Reshaping a nanobody against the histidine utilization repressor

The target, the histidine utilization repressor from Enterobacteriaceae: MYSSRSRSAPAPFYETVKQDICKKIADGVWQPHDRIPSEAELVAQYGFSRMTINRALRELTDEGWLVRLQGVGTFVAEPKRPVRAV

The starting binder, a nanobody: QVQLQESGGGLVQAGGSLRLSCAASGSTSSIIFTGWYRQAPGKEREQVAGIDSSGSTYYADSVKGRFTISRDNDTVYLQMNSLKPEDTAVYYCAAVVRSGYYYNIYLVYWGQGTQVTVSS

In silico complex, binder last:
């Protein structure tokens, strides 16, 4: 059975973080190879737990949105597939 | 492959200034980001400042307004003004390099570090 499009519950905190980061990338606020704020900076900015922020970053990395370089920074990944030019 | 050569560290009194240099050589056209990092005894290494290939800059909150990162050709500078004893650390530069034709393969090259000591 397909779910309806009606609103029923707010997204989990980690999903909210993921959506916000993806929107910034999609809107061009952050471009490929840009450094995004650190895990600690994101904890401070969102006010969520370190575990919540870490989960969001790990999932975005696994999904190909980010590249995490330990001790250096987190960077926006190049897309694996060509994106349509605007 | 990229090599980094740091210089400009030393001893300075509080309120003083230093300028660190990070000269890159080798395959420097593949560098996408250069950063300055610091590590005080007993503390984790932290990012201080960075500059990407587009010239966009990044600063830790603790150094904003006092430190300025810039790039001239293959040399990245960190101008450190209004230095405080809390800025005492070994400072490292690092370059992030795109290593090949495949997406999302990056390498990190580190300098050997330069000591900055700020006396009260």
């Amino acid at each position: 059975m397909y779910s309806s499009r009606s609103r029923s519950a707010p997204a989990p905190f980690y999903e909210t973080v993921k959506q916000d980061i993806c929107k910034k990338i999609a809107d061009g606020v952050w471009q490929p190879h840009d450094r995004i704020p650190s895990e600690a900076e994101l904890v401070a900015q969102y006010g969520f737990s370190r575990m919540t922020i870490n989960r969001a970053l790990r999932e975005l990395t696994d999904e190909g949105w980010l590249v995490r370089l330990q001790g250096v920074g987190t960077f926006v990944a190049e897309p694996k597939r060509p994106v349509r030019a605007v | 492959q990229v090599q980094l050569q740091e210089s400009g560290g030393g001893l300075v009194q509080a309120g003083g200034s230093l300028r660190l240099s990070c000269a890159a050589s080798g395959s420097t056209s593949s560098i996408i980001f250069t950063g300055w990092y610091r590590q005080a005894p007993g503390k984790e290494r932290e990012q201080v400042a960075g500059i990407d290939s587009s010239g966009s800059t990044y600063y830790a909150d603790s150094v904003k307004g006092r430190f300025t990162i810039s790039r001239d050709n293959d040399t990245v500078y960190l101008q450190m003004n209004s230095l405080k004893p809390e800025d005492t650390a070994v400072y490292y530069c690092a370059a992030v390099v795109r290593s090949g034709y495949y997406y999302n393969i990056y390498l990190v090259y580190w300098g050997q570090g330069t000591q900055v000591t700020v006396s009260s």

The site has a polar side, a loop carrying the target's His33, Asp34 and Arg35, and a greasy side, where strands present Val67, Leu69, Val72 and Phe75. Beyond them runs a loop with Ala77, Glu78 and Lys80. Residues are numbered sequentially along each chain, not by an antibody scheme. All structures and binding outcomes here are computed predictions, not measurements.

1. Does D52W + Y58S + N104I bind less or more avidly than the starting design? Less avidly, the prediction says. With no reliable pose, the causes are guesses. The binder gives up the Tyr58 ring that lies against the target's Arg35, and swaps Asn104, which hydrogen-bonds to the backbone of the target's Glu78, for a nonpolar side chain. Trp52 also adds considerable bulk.

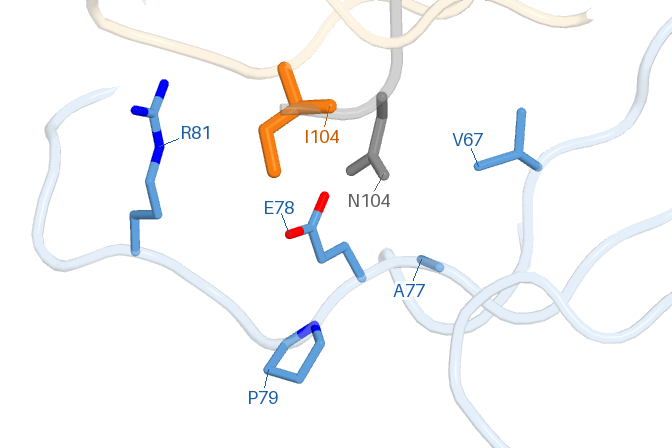
N104I near the target's Val67, Ala77 and Glu78, with the old side chain gray, the new one orange and target residues blue. Throughout, dashed lines are the polar contacts of just the one model drawn; a bond that most other predictions lack is treated as absent in the text.

2. What does F33L do to binding? It is predicted to impair it. The binder's Phe33, in CDR1, rests against the target's Arg35 and Phe75, and the variant has no convincing pose. Leucine is still hydrophobic, so the missing ingredient is probably the flat aromatic face, which suits both arginine and another ring.

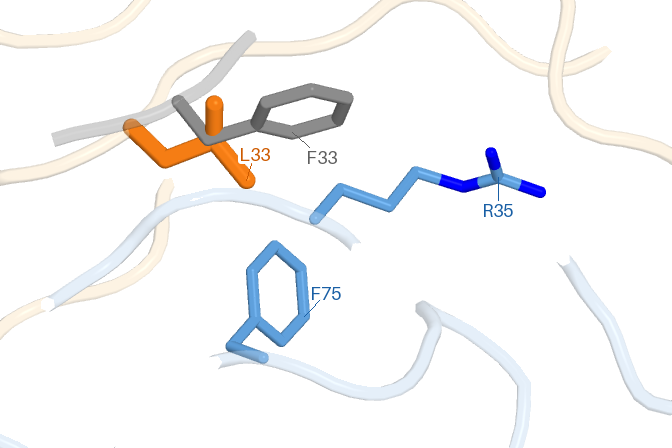
F33L beside the target's Arg35 and Phe75.

3. With D52Y + Y103F + Y106E, does binding drop? Yes, predicted binding drops sharply, and the pose becomes uncertain. The binder's Tyr106 had covered the target's His33, Val67 and Leu69. A charged glutamate on that largely greasy patch is a plausible culprit, though the other two mutations may share the blame.

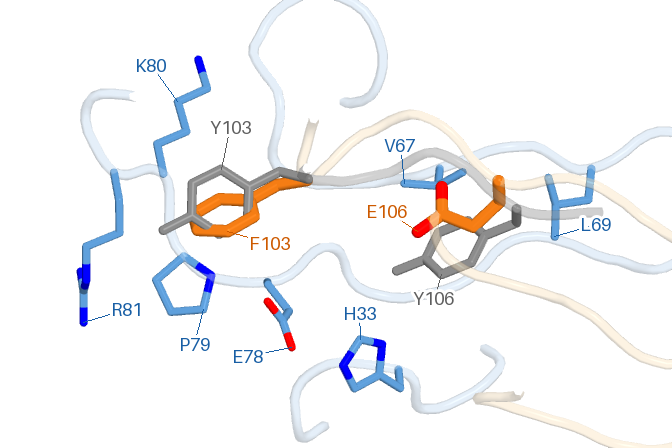
Y106E and Y103F near the target's His33, Val67, Leu69 and Lys80.

4. How would a binder carrying F33L + Y58A + R98S fare? Likely far worse than the starting design. No trustworthy pose emerges. Both binder rings that flank the target's Arg35 are gone, as is Arg98, which leans on the target's His33. The extra losses seem to compound the cost of F33L alone.

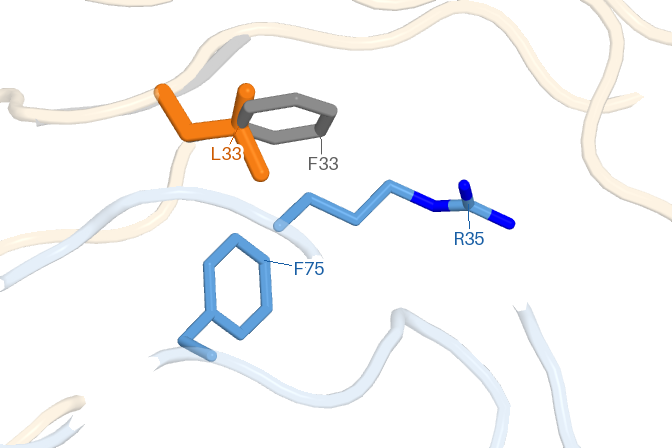
F33L by the target's Arg35 and Phe75, with the variant laid onto the earlier design's pose.

5. Following I32V + I105Q + Y106L, how does the binder compare? It is predicted to bind better, and becomes the working design. In CDR3, Leu106 gives up tyrosine's contacts with the target's His33 but keeps Val67 and Leu69 and reaches Phe75, a natural match for a nonpolar side chain. The binder's Tyr103 gains hydrogen bonds to the target backbone at Glu78 and Pro79. Val32 still touches His33, and Gln105 makes no lasting contact. No single mutation can claim the gain.

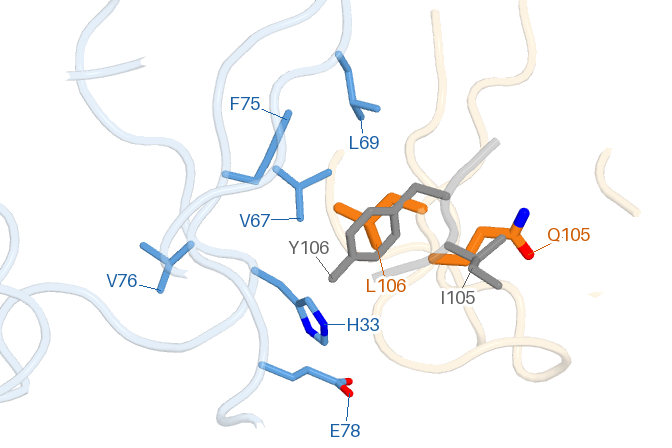
Y106L and I105Q near the target's His33, Val67, Leu69 and Phe75.

6. Does V32F + Y58E + Y103L bind less or more avidly than the working design? Much less avidly, by prediction, with no dependable pose. Phe32 may crowd the target's His33, Glu58 removes a ring from the target's Arg35, and Leu103 replaces a tyrosine nestled along target residues 78 to 80. Any of these could matter.

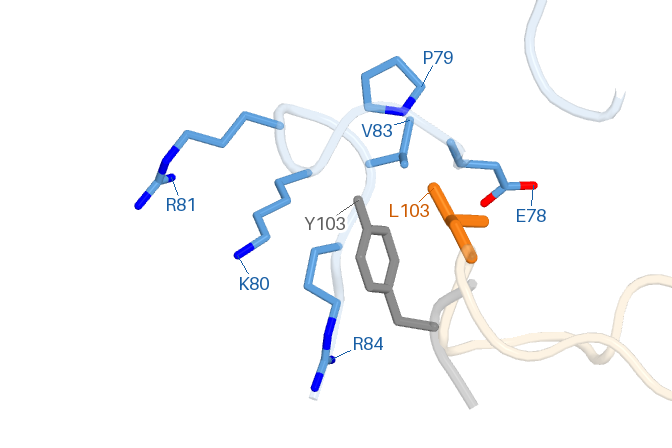
Y103L near the target's Glu78, Pro79 and Lys80, with the variant laid onto the earlier design's pose.

7. What does D52S do to binding? It enhances predicted binding, and the mutation is kept. The binder's Asp52, in CDR2, sits close to the target's Asp34, pairing two negative charges. Ser52 hydrogen-bonds to Asp34 instead, and the binder's Ser54 joins in. Trading repulsion for hydrogen bonds probably explains the gain, which comes even as Leu106 slips off the target's Phe75.

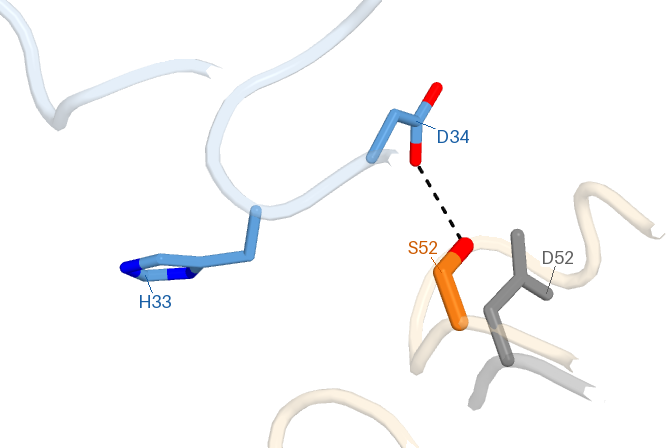
D52S beside the target's His33 and Asp34.

8. With N104D, does binding drop? Yes, it is predicted to drop. The binder's Asn104 lies against the target's Ala77 and Glu78 and hydrogen-bonds to the Glu78 backbone. Asp104 holds none of these contacts, and neighboring Tyr103 loses backbone bonds too. Aspartate has nearly the same shape, but lacks the amide donor and brings negative charge toward a glutamate, which likely loosens the loop.

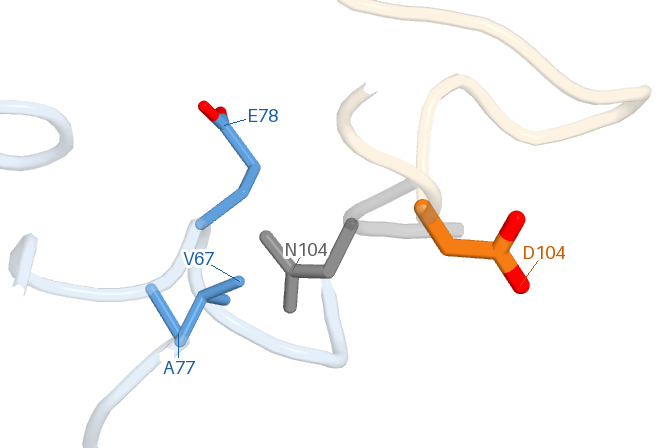
N104D near the target's Val67, Ala77 and Glu78.

9. How would a binder carrying F33Y fare? Likely better than the working design, so Tyr33 is carried forward. It keeps the aromatic face against the target's Arg35 and Phase75-side strand through Phe75, consistent with the earlier leucine result. The added hydroxyl has no evident partner, and the binder's Gln47 loses some packing with Arg35, so the contacts do not explain the gain.

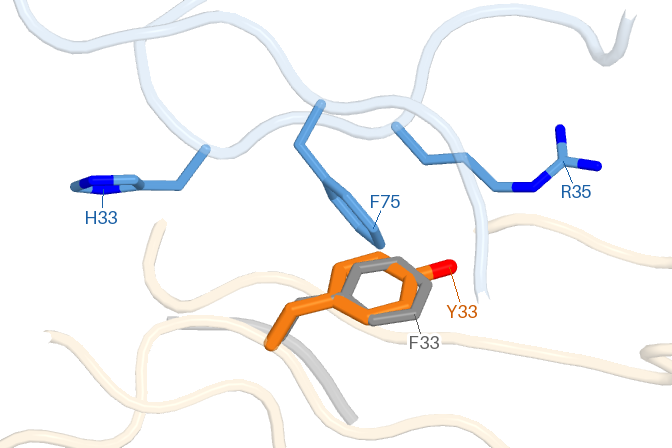
F33Y among the target's His33, Arg35 and Phe75.

10. Following S56N, how does the binder compare with the working design? It is predicted to bind comparably, and the mutation is set aside. The binder's Ser56 only grazes the target's Asp34, whereas the longer Asn56 rests against it and forms a hydrogen bond. An extra bond may add little where the carboxylate already has partners.

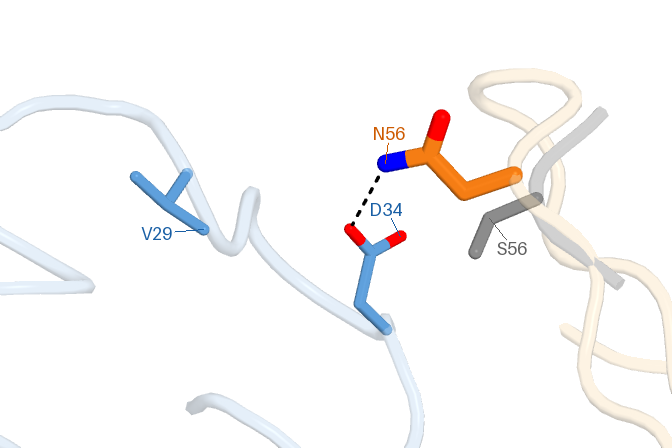
S56N near the target's Val29 and Asp34.

11. Does L107D bind less or more avidly than the working design? About equally, in the prediction, so Leu107 stays. Neither side chain makes a lasting contact with the target, which probably explains why so drastic a chemical change in CDR3 passes unnoticed.

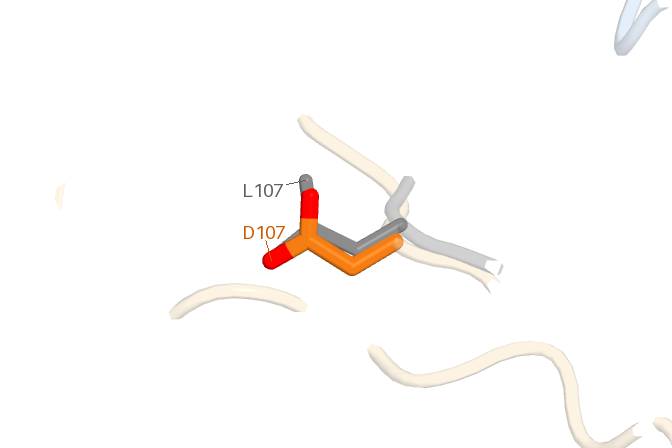
L107D, with no target residue close enough to draw.

12. What does S52R + N104G do to binding? It severely impairs predicted binding. Arginine looks like a good partner for the target's Asp34, yet Arg52 forms no salt bridge. It lies across Asp34 and Arg35 and bonds to the Arg35 backbone, giving up serine's bond to Asp34. Gly104 loses its backbone bond to the target's Glu78, and the binder's Tyr58 loses a hydrogen bond it had acquired with the target's Glu41. Either mutation could be responsible.

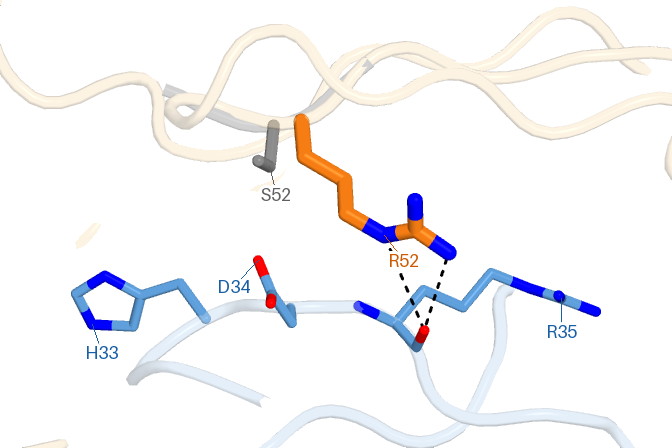
S52R beside the target's His33, Asp34 and Arg35.

13. With R98K, does binding drop? No, predicted binding holds steady, and the working design keeps Arg98. By now this CDR3 residue forms a salt bridge with the target's Glu78, and lysine does the same. The positive charge seems to matter more than the group that carries it.

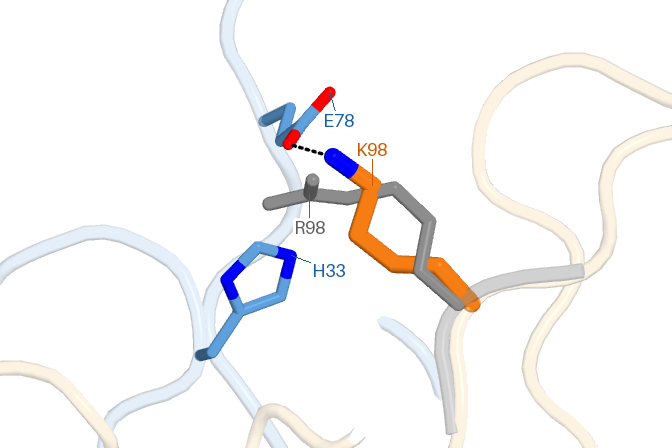
R98K near the target's His33 and Glu78.

14. How would a binder carrying S56N + T57I fare? Likely better than the working design, and both mutations are kept. Asn56 settles against the target's Asp34, and the binder's Arg98 gains contact with the target's His33. Since S56N alone made no real difference, T57I appears to contribute, alone or in partnership. Ile57 has no persistent target contact, so its effect may be indirect, perhaps through the shape of CDR2.

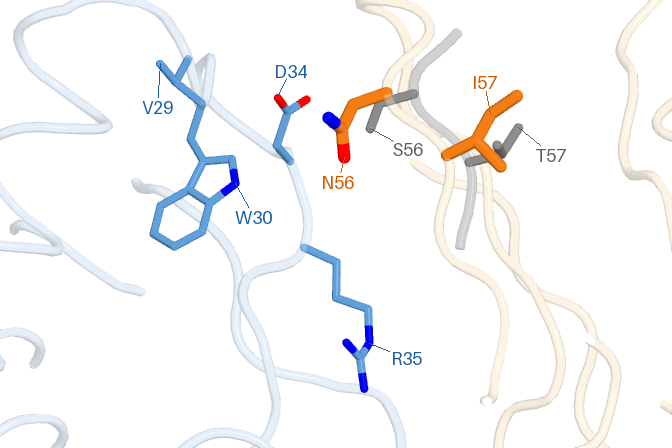
S56N and T57I near the target's Val29, Trp30, Asp34 and Arg35.

15. Following S52D, how does the binder compare with the working design? It is predicted to bind far worse, so Ser52 stays. A negative charge again faces the target's Asp34, and serine's hydrogen bond is gone. Other CDR2 contacts go with it: the binder's Ser54, Asn56 and Tyr58 lose their holds on the target's Gln31, Asp34 and Glu41, respectively. This supports the idea that repulsion here unsettles the loop.

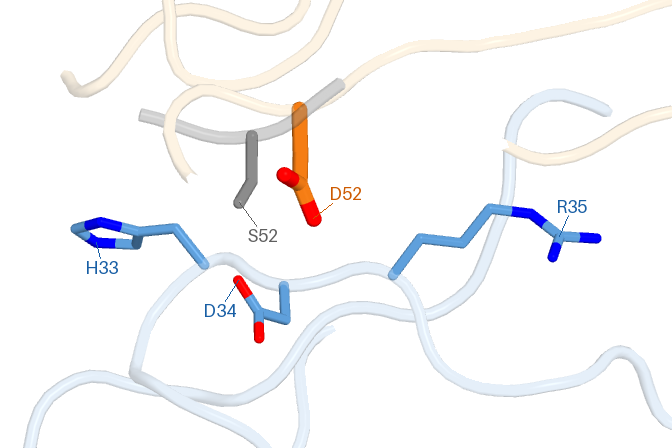
S52D beside the target's His33, Asp34 and Arg35.

16. Does S52T + Y103T bind less or more avidly than the working design? Much less avidly, the prediction says. Thr52 keeps a hydroxyl but only brushes the target's Asp34, and a new bond from the binder's Asn56 to Asp34 does not compensate. Tyr103 had only a faint contact with the target's Lys80, and Thr103 has no steady one. The extra methyl at 52 may fit poorly, but an effect of Thr103 on CDR3 cannot be excluded.

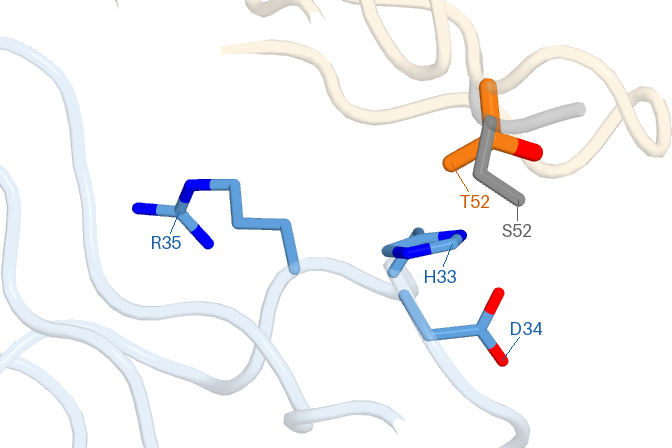
S52T beside the target's His33, Asp34 and Arg35.

The best design overall is variant 14, which carries I32V + F33Y + D52S + S56N + T57I + I105Q + Y106L. It is predicted to bind far better than the start, with a confidently modelled interface.

Its sequence: QVQLQESGGGLVQAGGSLRLSCAASGSTSSIVYTGWYRQAPGKEREQVAGISSSGNIYYADSVKGRFTISRDNDTVYLQMNSLKPEDTAVYYCAAVVRSGYYYNQLLVYWGQGTQVTVSS

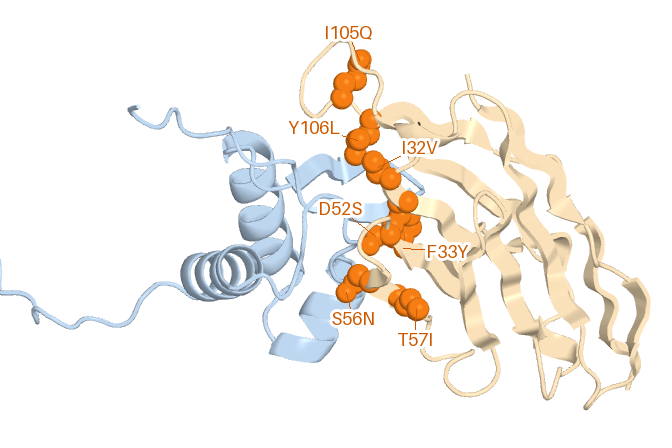
The final complex, with the target pale blue, the binder pale orange and the side chains that differ from the start as orange spheres.

So what does this target want? Around its Asp34, the predictions favor small, neutral hydrogen-bond donors, above all the binder's Ser52, supported by Ser54. Around its Arg35 they favor aromatic rings: Tyr33, which also meets the target's Phe75, and Tyr58, which also bonds to the target's Glu41. The greasy strands are covered by the binder's Val96, Leu106 and Val108, with framework Tyr37 bonding to the backbone of the target's Val72. The target's Glu78 is matched by a positive charge at binder position 98 and a neutral amide at 104.

The predictions disfavor aspartate at binder positions 52 and 104, where it faces the target's own acids, and leucine in place of the ring at 33. Larger residues at 52, glutamate at 106 and loss of the ring at 58 also look risky, though each was tried only alongside other mutations.